The target is a ribbon-helix-helix domain-containing protein from Pseudomonadota: MCQIFASTDPELFAPVTRSVRIAGVVTSVRLEAMFWSRLDEIAASQQMPTGRFLSVLYDEVVELRGEIGNFASLLRVICCRHAETSAAAAGRRMLDSSAA

The starting binder is a 69-residue minibinder: SISLESKKYFAKQFLVFKKLYFIAEESFKEYREENKDGDDSEEEEELFEELEEIFENLTKKFEEVMLSN

A model of the two together, with the target as the first chain:
Amino acid sequence: MCQIFASTDPELFAPVTRSVRIAGVVTSVRLEAMFWSRLDEIAASQQMPTGRFLSVLYDEVVELRGEIGNFASLLRVICCRHAETSAAAAGRRMLDSSAA
Amino acid sequence: SISLESKKYFAKQFLVFKKLYFIAEESFKEYREENKDGDDSEEEEELFEELEEIFENLTKKFEEVMLSN
Repeated sequence: MCQIFASTDPELFAPVTRSVRIAGVVTSVRLEAMFWSRLDEIAASQQMPTGRFLSVLYDEVVELRGEIGNFASLLRVICCRHAETSAAAAGRRMLDSSAA
Repeated sequence: SISLESKKYFAKQFLVFKKLYFIAEESFKEYREENKDGDDSEEEEELFEELEEIFENLTKKFEEVMLSN
């Protein structure tokens, strides 16, 4: 089996619930700690607190799509997209520099 | 060519992504099982397809970086 999971700090997988104001209602959001860390990074890059970032994100998605069926699922995808973009940018810079 | 130190850094970032992907994939499987006849199954499937695309794209980039000289 993959050694990646054997060497991973299990606290990263621990579910964490935060109370967040979503669409004007204080809502409990349950995500694994690793996703909260990523969301905190994303929100910081937008120069706002994580709770506000989630509220703004929720409102924007509802405006475009009408309703969100599973906000936690959406947040996990956003975290993975952010990680992909960061890694892809690093990889592209590494490949570009190899031409020298 | 990409230095060994740069390859190590990129591999650590890819490892983080694989952990995120694994957690997200398991959560989608659990949600599907609980909601296999639910009203939002189309939205959930679209999100899962996006997650798979993200994983494929990053895996390709990882291979490009690790195989370059």

The site is mostly helical. The binder's first helix lies against target I4, F5, F13, M34, F35 and R76, among others, while its second follows the target helix from S73 to L95. All structures and binding changes here are computed, not measured in the laboratory. Each mutant is made from, and compared with, the best design so far, called the incumbent.

## Mutant 1: position 68

Under S to V at position 68, predicted affinity moves upward. Serine in the binder's tail only grazes target L95, whereas valine rests against it, and binder I2 leaves that leucine. A nonpolar side chain probably suits this greasy neighbor better. V68 is carried forward.

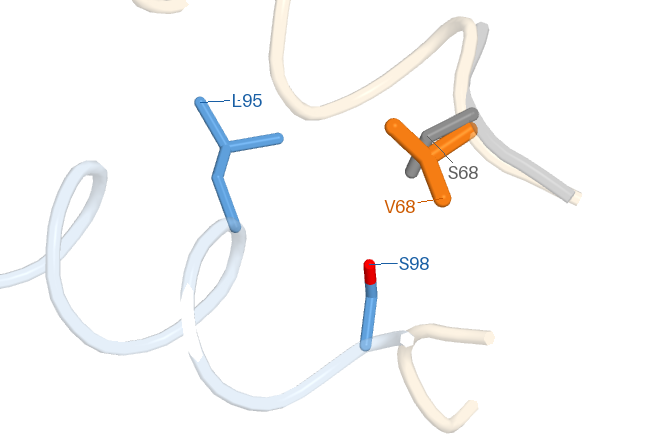
S to V at position 68 near target L95 and S98, with the old side chain gray, the new one orange and target residues blue. These views use one predicted model apiece and draw its polar contacts as dashes; the discussion ignores those that don't recur across predictions.

## Mutant 2: position 23

The I to L mutation at position 23 spares predicted affinity. Leucine keeps the first helix in contact with target F13, E32 and F35 and also reaches M34. This largely hydrophobic patch seems to accept either isomer. The incumbent stands.

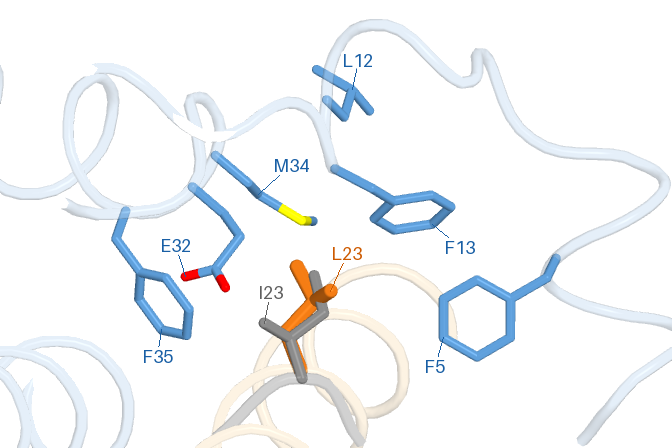
I to L at position 23, with target F5, L12, F13, E32, M34 and F35.

## Mutant 3: position 64

Next is E to D at position 64. Predicted verdict: loss. Both acids merely brush target L95 from the second helix. Binder L15 gains target I4, but binder K61 loses target G91. Aspartate's poorer helix propensity may be responsible, and E64 stays.

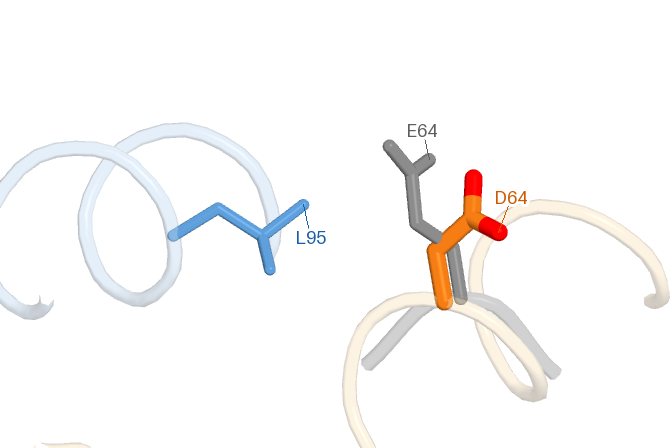
E to D at position 64, beside target L95.

## Mutant 4: position 40

With the incumbent as the baseline, D to N at position 40 lowers predicted affinity. Aspartate in the binder's connecting loop skims target G69, while neutral asparagine makes no lasting contact. So small a change does little to explain the result. D40 stays.

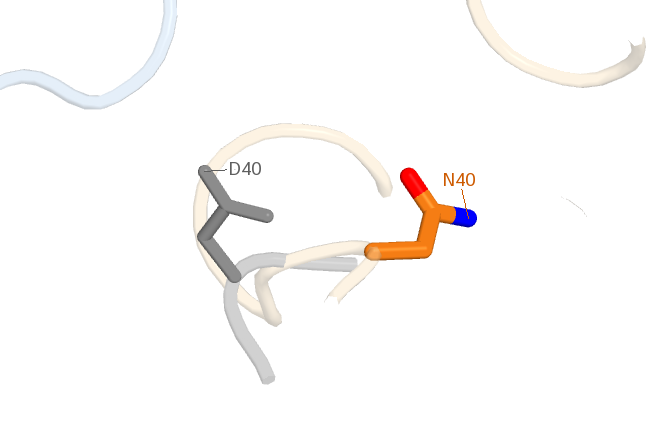
D to N at position 40, with the old binder overlaid on the new pose and no target residue near enough to draw.

## Mutant 5: position 10

Under F to L at position 10, modelled affinity falls. From the first helix, phenylalanine spans target A87, G91 and M94, but leucine reaches only M94. Alanine and glycine leave a shallow hollow on a helix, which a broad ring probably fills better. F10 is retained.

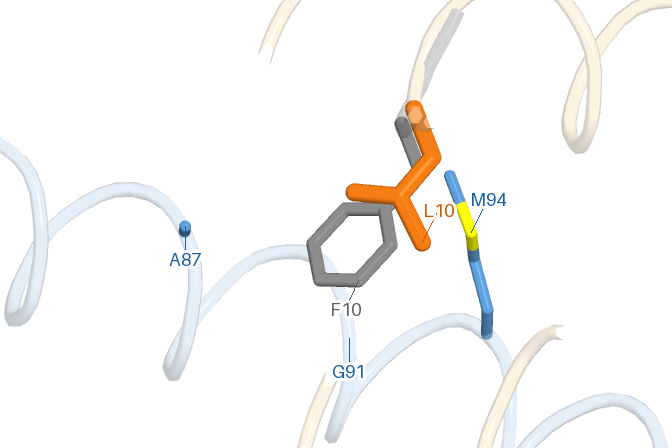
F to L at position 10, with target A87, G91 and M94.

## Mutant 6: position 54

The I to V mutation at position 54 is predicted to compromise affinity. Isoleucine in the second helix meets target C80, R81 and E84, while valine, one carbon smaller, keeps only E84. Binder F28 and E50 also lose target V77, and new contacts along the first helix apparently fail to compensate. I54 stays.

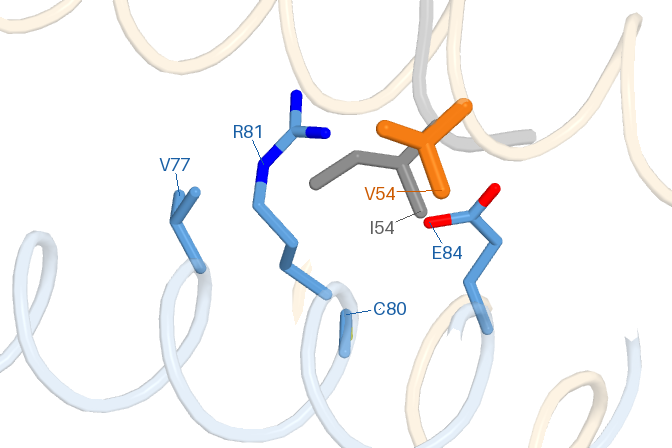
I to V at position 54, with target V77, C80, R81 and E84.

## Mutant 7: position 27

Consider S to Q at position 27. Computed verdict: gain. Serine in the first helix touches target R76. Glutamine keeps that contact and extends to target E32, forming a hydrogen bond, while binder F17 gains target E84. A longer, neutral polar side chain plausibly suits a spot between opposite charges. Q27 joins V68 in the incumbent.

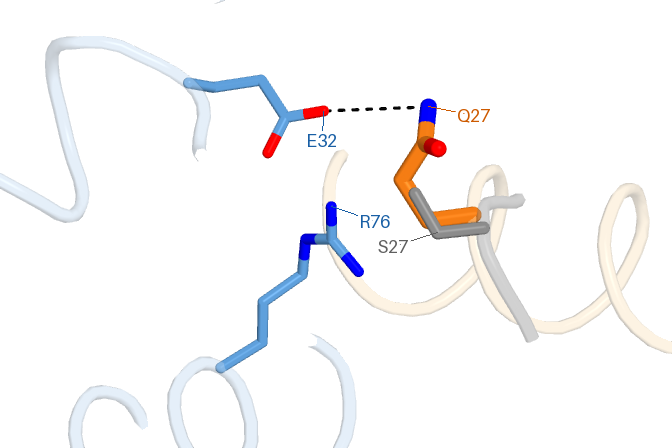
S to Q at position 27, with target E32 and R76.

## Mutant 8: position 6

Relative to the incumbent, S to V at position 6 sharply lowers predicted affinity. Both residues touch target M94 from the first helix. Elsewhere, binder Y9 replaces I2 against M94, and binder F17 and L58 lose target E84 and A88, respectively. Added bulk may shift how the helices sit. S6 is kept.

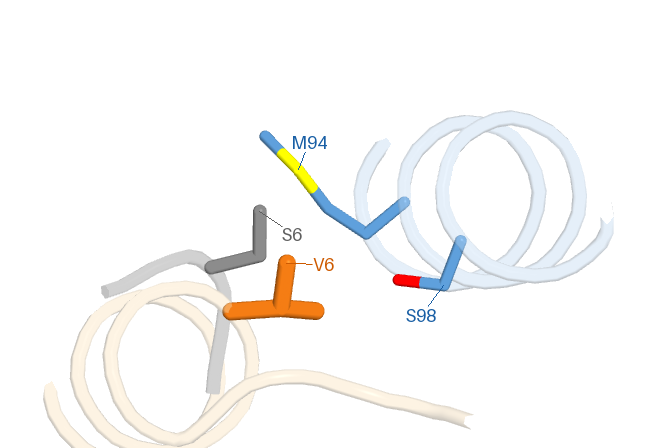
S to V at position 6, with target M94 and S98.

## Mutant 9: position 17

Under F to W at position 17, expected affinity moves downward. Phenylalanine in the first helix lies against target C80 and E84. Tryptophan trades these for A83, and binder L58 loses target A87 and A88. The larger ring seems to fit poorly, despite new contacts elsewhere. F17 remains.

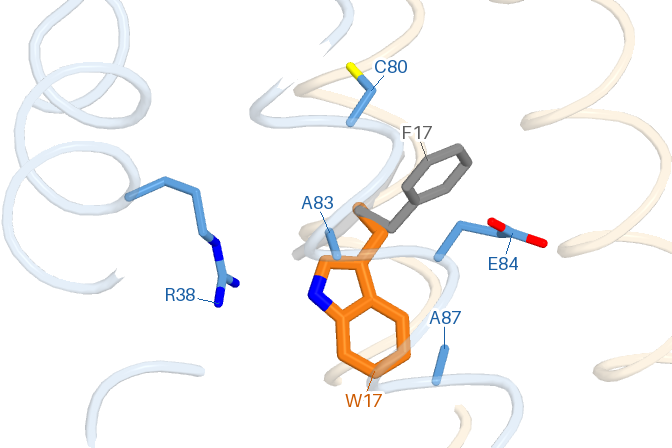
F to W at position 17, with target R38, C80, A83, E84 and A87.

## Mutant 10: position 17

The F to E mutation at position 17 compromises predicted affinity. Glutamate forms a salt bridge with target R38 and touches A83, but the same F17 and L58 contacts disappear as with tryptophan. Together, these mutants suggest that phenylalanine's fit matters more than extra size or a charge pair. The incumbent is unchanged.

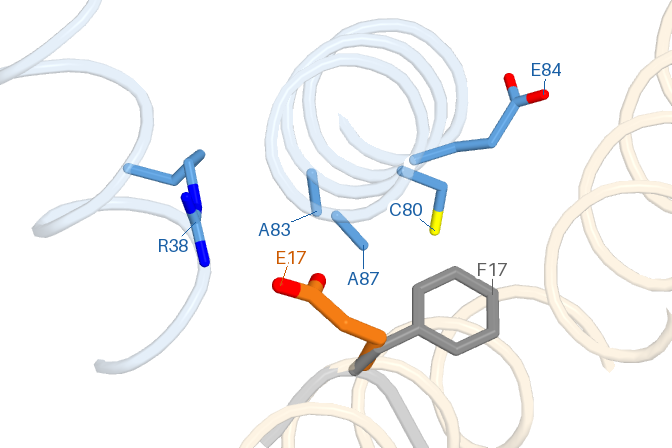
F to E at position 17, with target R38, C80, A83, E84 and A87.

## Mutant 11: position 47

Take L to F at position 47. Modelled verdict: loss. Both side chains meet target S73, L74 and V77 from the second helix. Binder E44 gains a hydrogen bond to target N70, but binder L58 loses target A88, so the ring may nudge the helix out of place. L47 stays.

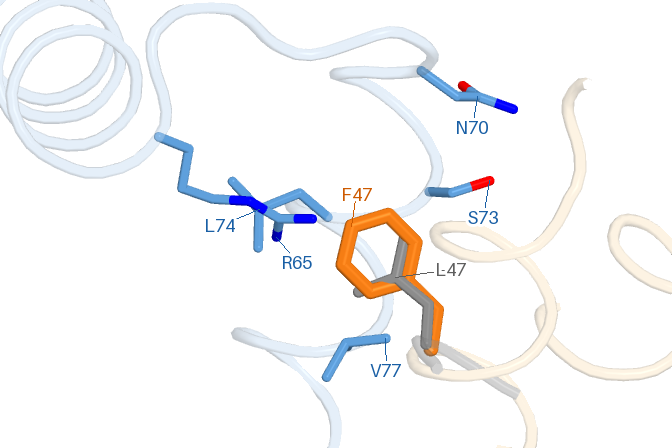
L to F at position 47, with target R65, N70, S73, L74 and V77.

## Mutant 12: position 6

Against the incumbent, S to L at position 6 greatly lowers predicted affinity. Leucine still touches target M94, yet binder F17 and L58 lose the same partners as with valine. Since leucine favors helices, size is a likelier shared problem than helix propensity. S6 remains.

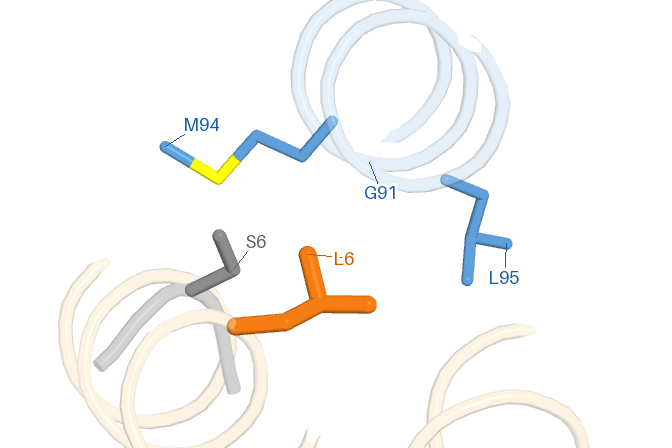
S to L at position 6, with target G91, M94 and L95.

## Mutant 13: position 20

Under L to I at position 20, predicted affinity drops steeply. Both isomers contact target M34 and F35, so the local contacts offer no explanation. Branching close to the backbone may disturb the first helix, as binder F17, L58 and K61 all lose contacts. L20 is retained.

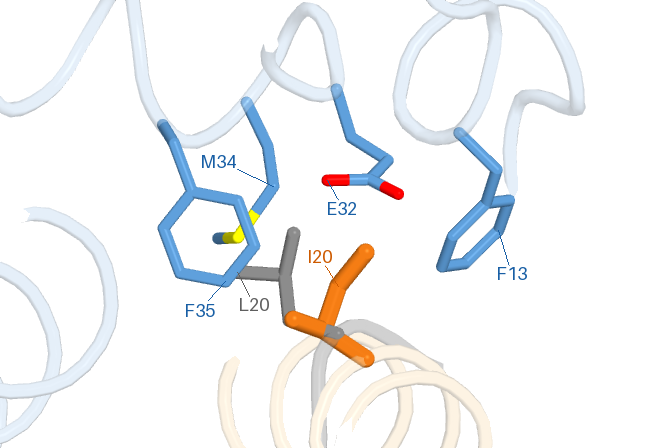
L to I at position 20, with the old binder overlaid on the new pose, and target F13, E32, M34 and F35.

## Mutant 14: position 15

The L to M mutation at position 15 leaves predicted affinity about the same. Leucine in the first helix only glances off target I4, and methionine has no persistent partner. The position appears peripheral, and the incumbent stands.

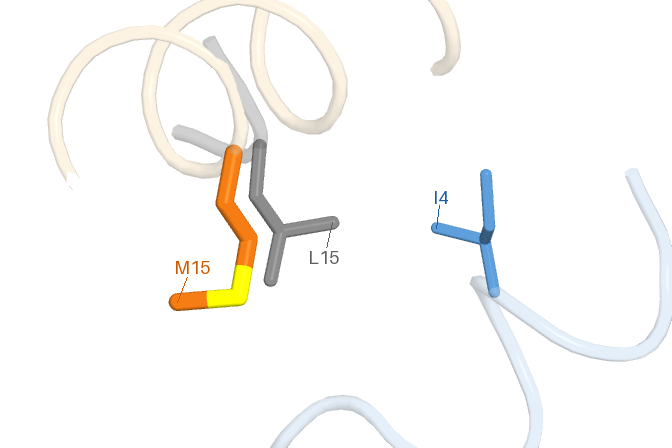
L to M at position 15, near target I4.

## Mutant 15: position 27

Now take Q to D at position 27. Predicted verdict: a large loss. Aspartate forms a salt bridge with target R76 and a hydrogen bond to S73, but gives up E32. Binder K19 and F22 also lose target M34 and F5, respectively. Unlike serine or glutamine, this short acid may be repelled by target E32. Q27 stays.

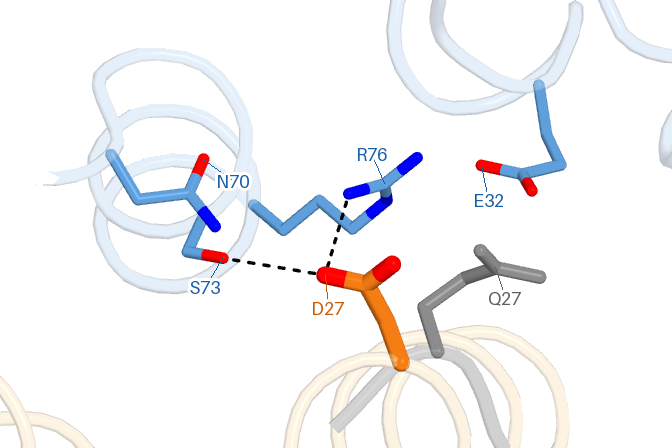
Q to D at position 27, with target E32, N70, S73 and R76.

## Mutant 16: position 61

With the incumbent as the baseline, K to L at position 61 raises predicted affinity. Lysine in the second helix touches target G91 but sits near the similarly charged R92. Leucine nestles against A88, G91 and R92, probably both relieving repulsion and covering more nonpolar surface. L61 is carried forward.

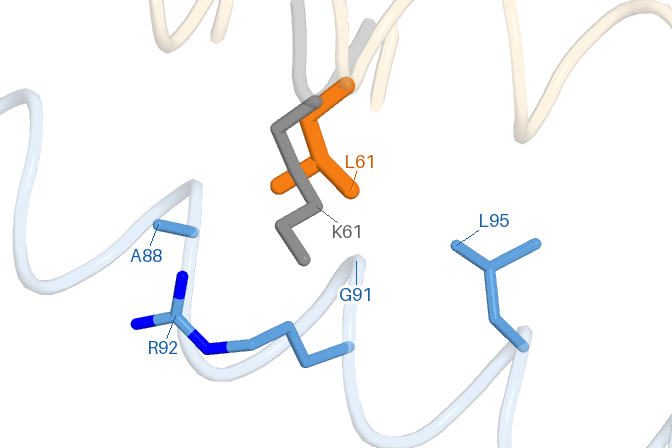
K to L at position 61, with target A88, G91, R92 and L95.

## Mutant 17: position 37

Under D to S at position 37, computed affinity hardly moves. Neither loop residue makes a sustained contact with the target. Binder Q27 registers a contact with target E32 again, without evident benefit. The incumbent stands.

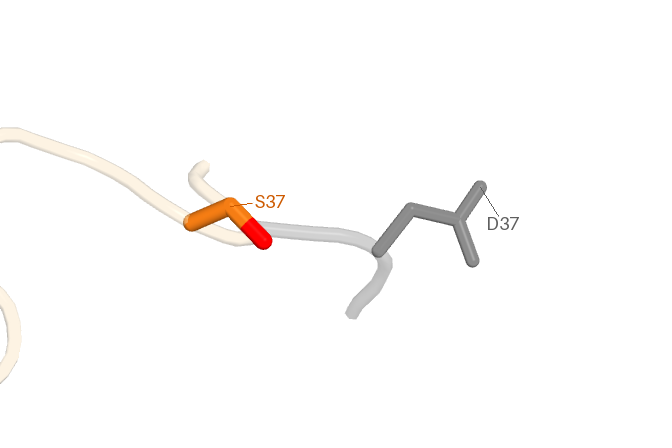
D to S at position 37, with the old binder overlaid on the new pose and no target residue near enough to draw.

## What the target favors

The best design is mutant 16, which carries Q27, L61 and V68: SISLESKKYFAKQFLVFKKLYFIAEEQFKEYREENKDGDDSEEEEELFEELEEIFENLTKLFEEVMLVN

Its interface is modelled with confidence, and it is predicted to bind far better than the starting binder. The contacts of Q27 with target E32 and of V68 with target L95 are not consistent across models, so those explanations remain tentative.

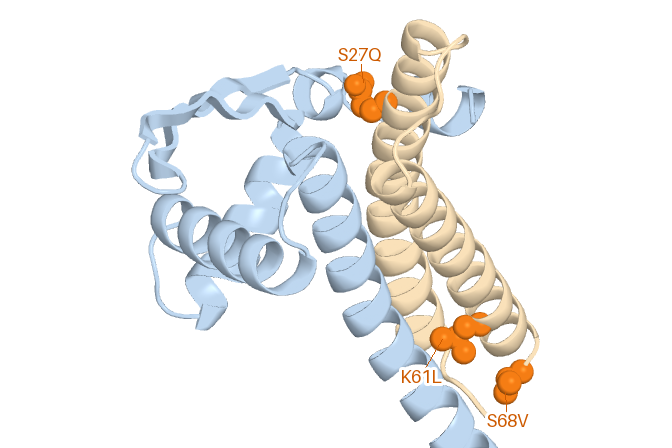
The whole final complex, with the target pale blue, the binder pale orange and side chains that differ from the start as orange spheres.

The predictions favor well-fitted hydrophobic side chains on both binder helices. On the first, these are phenylalanine at 10 over target A87, G91 and M94, phenylalanine at 17 by target C80 and E84, and leucine at 20 with isoleucine or leucine at 23 against target M34 and F35. On the second, they are leucine at 47, isoleucine at 54 and leucine at 61, following the target helix from S73 to R92. Small serine is preferred at 6, neutral glutamine at 27 and valine at 68, while binder positions 15 and 37 tolerate the changes tried.

The predictions argue against added bulk at 6, 17 or 47, smaller side chains at 10, 54 or 64, isoleucine at 20, asparagine at 40 and lysine facing target R92. They also disfavor acids at 17 and 27, where a new salt bridge comes at the expense of existing contacts.